Reshaping a minibinder against autolytic lysozyme

The starting design is a 91-residue minibinder that lays its second helix across the target, autolytic lysozyme, with loops and the neighbouring helices touching on either side. All structures and binding effects described here come from computer prediction, and none has been measured in a lab.

The target sequence: MLHGIDVSSFQSTSYDTDGLSFVFMKATEGRSYVNPRLTAQTKTGRDAGLVVGFYHFLWPGNLDDQADHFLQHAPDRPGDILAVDWENTSDGSHASNAEKDSFIRRLKHLRPHNRVMLYCNREFWLNVDRTSYAGDGLWIADYVTAGKPRIKAKWRIHQYSSQPHDKNVADFASKDALKEWAGG

The starting binder: MFFDFAQFNFPFDKKKFKKLLKKYKKLRKLLKKNGADQNVLAFFDDTFRGYFYKKMGFPASPMSEEALKELKEILMKYLKLTEEEAEEILK

The predicted pose of the binder on its target:
């Protein structure tokens, strides 16, 4: 399995890339927030030859505005991966199943050459999700042994730790296999 | 939410965790009341996570010096604090 991390404004722009095959940067949240470290964190990942992904923290409502906002800041490059971060907002709300599914489908329509993943934790997958739709692949958060998330569904990325980073493993045989999948 | 301790499967000081979570919720409410918009609040949420992990003694990546400085500046601006007062909150 391949190792990767995900980063947001909390993490350094010069994060350690040793032993990594991929990195996801938070790009945007809601209608107007942009990670102020996005450009520099992206450069670090690209300079290290990592597969690069971008995620959007999804709020309920205004789905077209959120999609346009995300795609304005996530570079339109073949081989980059897009992800939808589906969880409780700080106000205690979350996007509905219909909103989450339609947002992923809209991203895939607007970026037909990029893979679009669903990120959620185990509680959301088991108890909130009712459609089993994860776009091009599930990115599941469950802080247990890497590669053994406690779900039945197929997954592509397992976020298994928040320490020292949000650490992930990807279920691909090699970095080249991941690149081929990402490039479509 | 990344502060949900149900996601953690290792032993940690649950009393300290709940105390820090209460601090987070109080600070966030005050920032919003004092005019912090969703962008400031989203940035606060992301950067406070690093502070939270540091205070818990979790083995975490170093919080960036830029993020810590920016977190302090947000507290100073929206809570009308001196630098010393903001540093005391973040101790």
């Amino acid at each position: 399995m391949l190792h990767g991390i995900d980063v947001s404004s909390f993490q350094s722009t010069s994060y350690d890339t040793d032993g990594l095959s991929f990195v996801f940067m938070k790009a945007t949240e809601g209608r107007s927030y942009v990670n102020p470290r996005l450009t520099a964190q992206t450069k670090t990942g690209r300079d290290a030859g990592l597969v690069v992904g971008f995620y959007h923290f999804l709020w309920p409502g205004n789905l077209d505005d959120q999609a346009d906002h995300f795609l304005q800041h996530a570079p339109d490059r073949p081989g980059d991966i897009l992800a939808v971060d589906w969880e409780n907002t700080s106000d205690g709300s979350h996007a509905s199943n219909a909103e989450k599914d339609s947002f992923i489908r809209r991203l895939k329509h607007l970026r037909p050459h990029n893979r679009v993943m669903l990120y959620c934790n185990r509680e959301f997958w088991l108890n909130v999700d009712r459609t089993s739709y994860a776009g091009d692949g599930l990115w599941i958060a469950d802080y247990v042994t890497a590669g053994k998330p406690r779900i039945k569904a197929k997954w592509r990325i397992h976020q298994y730790s928040s320490q020292p980073h949000d650490k992930n493993v990807a279920d691909f045989a090699s970095k080249d296999a991941l690149k081929e999948w990402a490039g479509g | 939410m990344f502060f949900d301790f149900a996601q953690f499967n290792f032993p940690f000081d649950k009393k300290k965790f709940k105390k820090l979570l209460k601090k987070y919720k109080k600070l966030r409410k005050l920032l919003k009341k004092n005019g912090a918009d969703q962008n400031v609040l989203a940035f606060f949420d992301d950067t406070f996570r690093g502070y939270f992990y540091k205070k818990m003694g979790f083995p975490a990546s170093p919080m960036s010096e830029e993020a810590l400085k920016e977190l302090k500046e947000i507290l100073m601006k929206y809570l009308k604090l001196t630098e010393e007062e903001a540093e005391e909150i973040l101790k």

Along that helix, the binder's Asn39, Ala42 and Phe43 gather around target Tyr33, while Asp46 and Arg49 form salt bridges with target Lys26 and Asp166. The binder's opening loop rests on target Tyr143. Each candidate is made from the template, the best design so far, and compared with it.

What do N9H and F43M do together? Binder Asn9 hydrogen-bonds to the backbone of target Tyr143 and touches Val144, while Phe43 lies against target Ser9, Tyr33 and Pro36. The modelled interface is about as good as before, so the template stays. His9 keeps the backbone bond and Met43 still covers Tyr33 and Pro36, suggesting that each can do much of the old job.

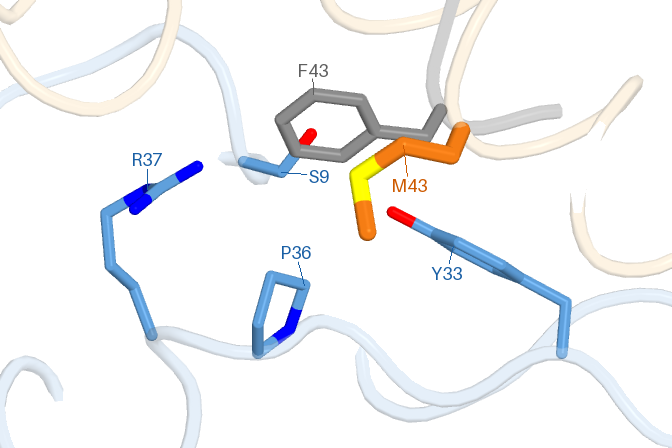
F43M beside target Ser9, Tyr33, Pro36 and Arg37, with the old side chain gray, the new one orange and target residues blue. Throughout, dashed lines are the polar contacts of just the one model drawn; the text follows the consensus of the predictions, so the two can differ.

How about F43T, at the same spot against target Ser9, Tyr33 and Pro36? This mutation is predicted to weaken binding and is dropped. The candidate has no reliable pose to inspect, but short, branched threonine may be unable to span the surface that phenylalanine and methionine reach.

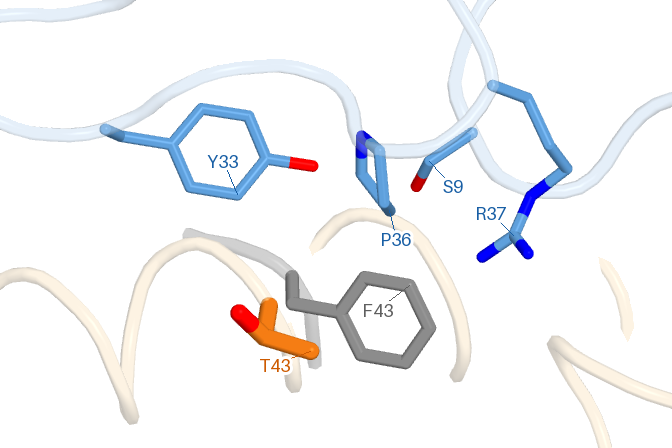
F43T with target Ser9, Tyr33, Pro36 and Arg37.

What happens when D46T is paired with S61L? Binder Asp46 forms a salt bridge with target Lys26, close to the like-charged Glu29, and Ser61 hydrogen-bonds to the backbone of target Pro164. The modelled interface deteriorates sharply, and neither mutation is kept. The binder's placement becomes uncertain. Losing the charge or the serine's hydroxyl could be responsible, and this pair cannot tell us which.

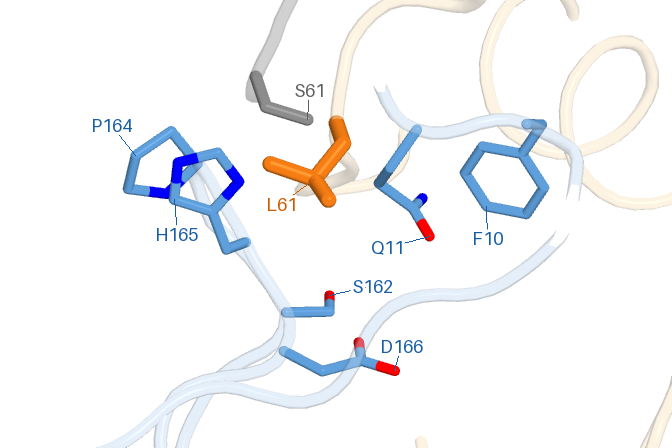
S61L among target Phe10, Gln11, Ser162, Pro164, His165 and Asp166.

And if D46W alone replaces the partner of target Lys26? It is expected to hurt a great deal and is discarded. Again no dependable pose emerges. Small threonine and bulky tryptophan both remove the negative charge, so the salt bridge is a plausible common loss, though tryptophan may also crowd the site.

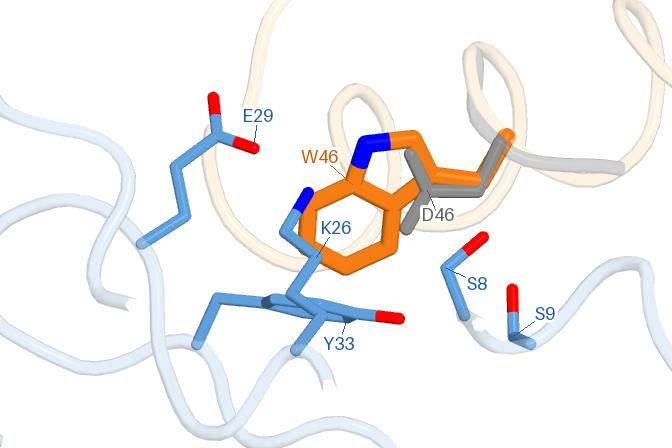
D46W laid onto the earlier design's pose, near target Ser8, Ser9, Lys26, Glu29 and Tyr33.

Does lengthening an amide with N39Q matter? Binder Asn39 sits against target Ser32 and Tyr33, hydrogen-bonding to the serine and to the tyrosine's backbone. Predicted binding hardly moves, and the template stands. Gln39 still touches Tyr33 and bonds to the backbone of target Val34, apparently a fair exchange.

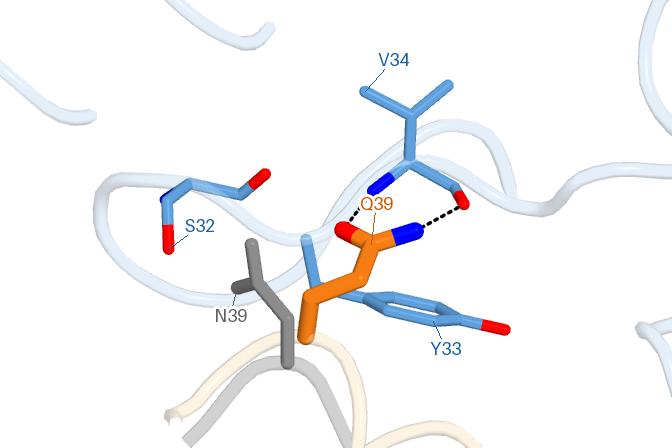
N39Q with target Ser32, Tyr33 and Val34.

What does N9W make of the position that bonds to target Tyr143's backbone and touches Val144? The modelled interface holds level, so Asn9 remains. Tryptophan leans on Tyr143 without the hydrogen bond. With histidine also tolerated, this position seems undemanding.

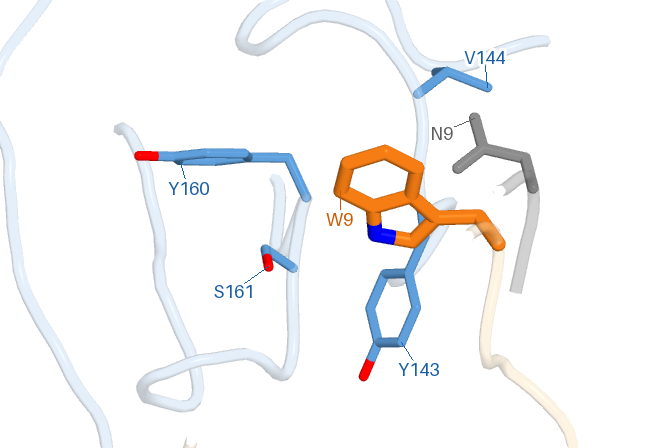
N9W near target Tyr143, Val144, Tyr160 and Ser161.

Next, how does N39L fare in place of the asparagine bonded to target Ser32 and Tyr33? The modelled interface deteriorates, and the mutation is set aside. Leu39 touches both residues but bonds to neither. Unlike glutamine, it may put bulk against a polar surface with nothing to compensate.

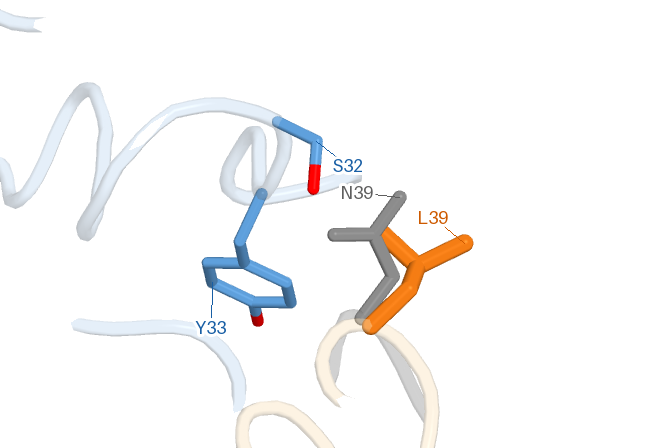
N39L against target Ser32 and Tyr33.

What comes of F2R, where the binder's phenylalanine only grazes target Glu87? It is predicted to strengthen binding, and this candidate becomes the template. Arg2 forms a salt bridge with target Glu29, rests on Phe57 and Glu87, and hydrogen-bonds to Ser90 and, through its own backbone, to Glu87. Binder Met1 also gains a backbone bond to target Tyr119. A long, positive side chain probably suits this acidic patch better than a nonpolar ring.

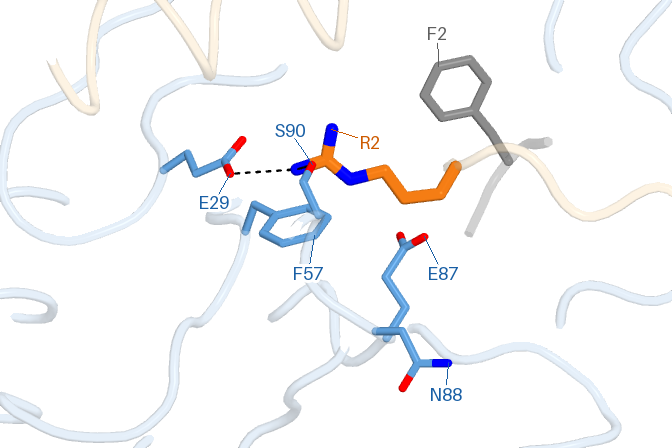
F2R with target Glu29, Phe57, Glu87, Asn88 and Ser90.

What about shrinking two side chains with F10S and N39A? In this template, binder Phe10 touches target Gln163, and Asn39 still bonds to target Ser32 and Tyr33. The modelled interface improves, and both mutations are carried forward. Ser10 shows no consistent target contact here, while Ala39 stays against Ser32 and Tyr33. Elsewhere, the binder's Asp46 gains a bond to target Tyr33, its Tyr53 meets target Phe10, and Met1 switches its backbone bond from target Tyr119 to Asp85. Less bulk may let the binder settle, but neither mutation can be credited separately. Asn39's hydrogen bonds do look dispensable, so their loss alone is unlikely to explain the leucine result.

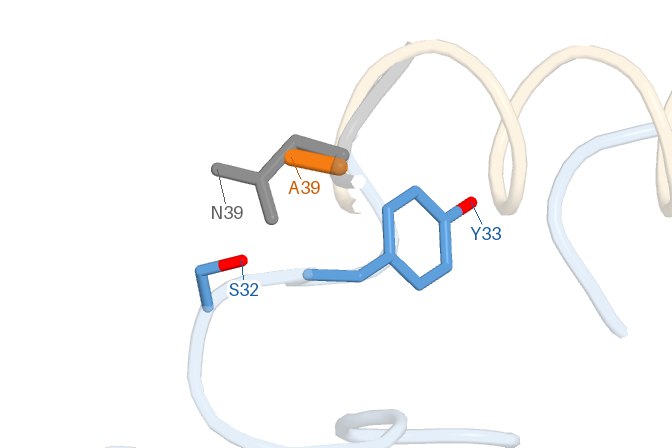
N39A beside target Ser32 and Tyr33.

Does R49K make a difference, given that binder Arg49 lies on target Phe10 and pairs with Asp166? The prediction is essentially unchanged, and arginine stays. Lysine makes the same contacts, so length and positive charge appear to be enough.

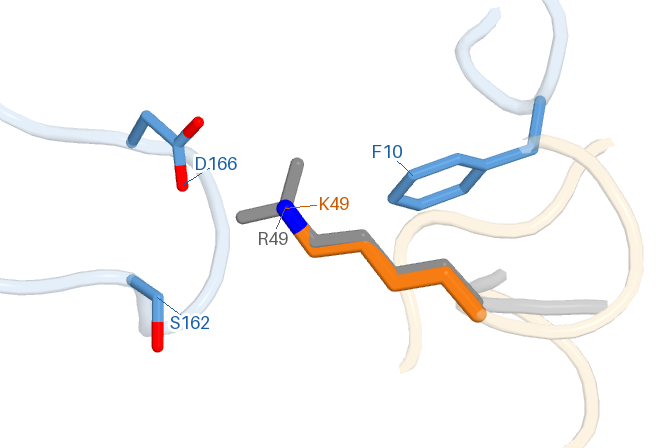
R49K with target Phe10, Ser162 and Asp166.

What does Q38F do where the binder's glutamine just brushes target Ser32 and Trp59? It is predicted to weaken binding severely and is not kept. No trustworthy pose results, and the old side chain's light contacts do not explain so large a loss.

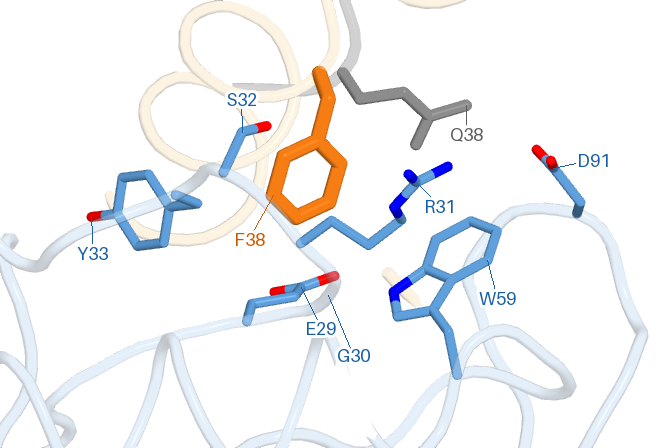
Q38F laid onto the earlier design's pose, among target Glu29, Gly30, Arg31, Ser32, Tyr33, Trp59 and Asp91.

How about reversing a charge with K19E, at a first-helix position that has no lasting contact with the target? The modelled interface is neither helped nor hurt, leaving the template as it is. Glu19 makes no lasting contact either, which probably explains the indifference.

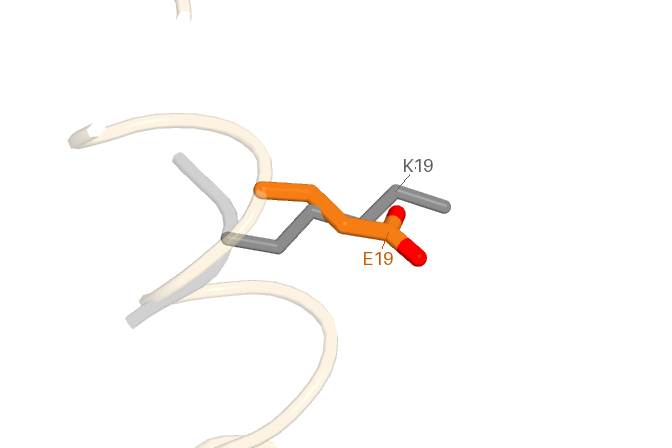
K19E, with no target residue close enough to be drawn.

What follows from Y53F, which takes the hydroxyl off the binder ring resting on target Phe10? Expected binding is much the same, and Tyr53 is retained. Phenylalanine rests in the same place, implying that the ring provides the contact.

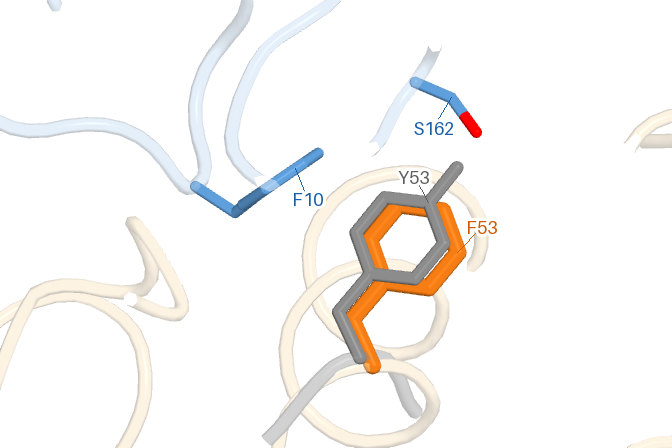
Y53F near target Phe10 and Ser162.

How does F43H compare with the phenylalanine lying against target Ser9, Tyr33 and Pro36? This mutation is expected to help and joins the template. His43 remains against Tyr33 and Pro36 and adds hydrogen bonds to Ser9 and Tyr33. Elsewhere, binder Phe8 picks up target Gln163 and Pro62 lets go of target Gln11. Histidine seems to combine the reach that threonine lacks with polar atoms that can engage the nearby hydroxyls.

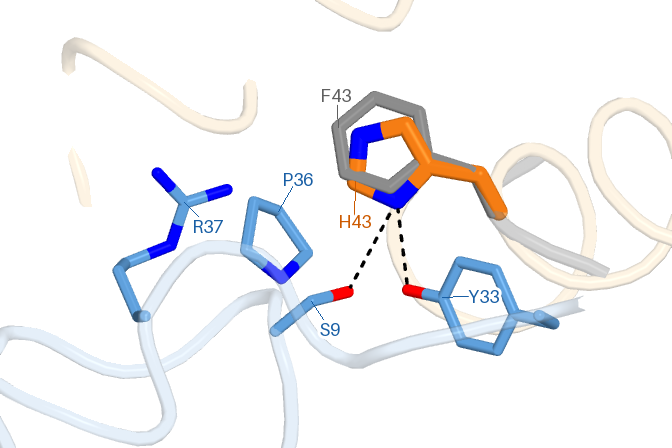
F43H with target Ser9, Tyr33, Pro36 and Arg37.

What does Q38F do in this template, where binder Gln38 bonds to the backbone of target Arg31 and touches Trp59? This time the modelled interface stays about level, and glutamine is kept. Phe38 lies on target Glu29, Gly30 and Trp59, while binder Ala39 loses target Ser32 and Ala42 loses Glu29. The two Q38F candidates differ only at position 43, so His43 may steady the helix enough to accommodate the ring.

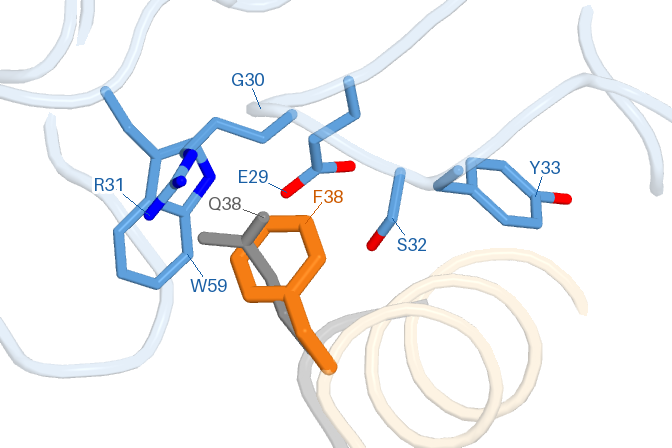
Q38F among target Glu29, Gly30, Arg31, Ser32, Tyr33 and Trp59.

Does E70D matter, shortening the binder's salt-bridge partner for target Arg37? Predicted binding shows no real change, so Glu70 stays. Aspartate keeps the bridge, suggesting that charge counts for more than length here.

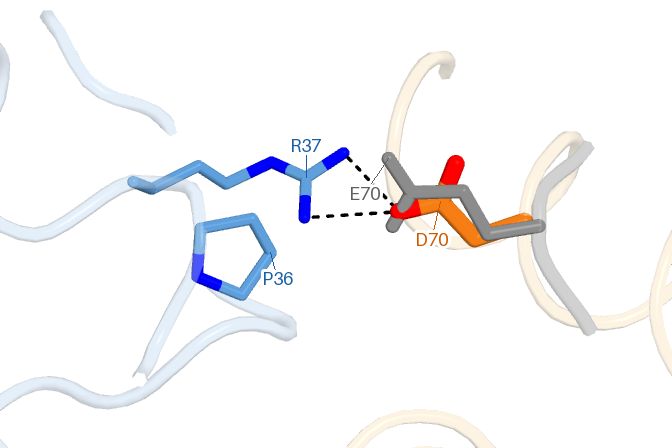
E70D near target Pro36 and Arg37.

The best design overall carries F2R, F10S, N39A and F43H. Its interface is confidently modelled, and it is predicted to bind far better than the starting design.

The final binder: MRFDFAQFNSPFDKKKFKKLLKKYKKLRKLLKKNGADQAVLAHFDDTFRGYFYKKMGFPASPMSEEALKELKEILMKYLKLTEEEAEEILK

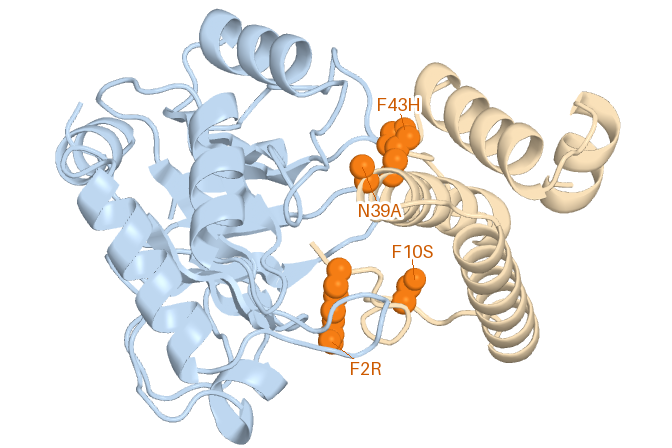
The whole final complex, with the target pale blue, the binder pale orange and the side chains that differ from the start as orange spheres.

So what does this target want? The predictions favor a binder helix anchored at target Tyr33, with a ring that can hydrogen-bond at position 43 and an acid at 46 facing target Lys26. They also favor arginine at position 2, beside target Phe57 and Glu87, although its salt bridge to Glu29 is absent from the final model. Small residues at binder positions 10 and 39 are favored as a pair, with Ser10 bonding to target Gln163 in that model.

Around this core, the modelled interface accepts either long positive side chain at binder position 49 for target Asp166, either acid at 70 for target Arg37, and tyrosine or phenylalanine at 53 for target Phe10. Binder positions 9 and 19 look permissive. The predictions argue against replacing Asp46 or placing threonine at 43 or leucine at 39, and phenylalanine at 38 is neutral at best and very costly without His43.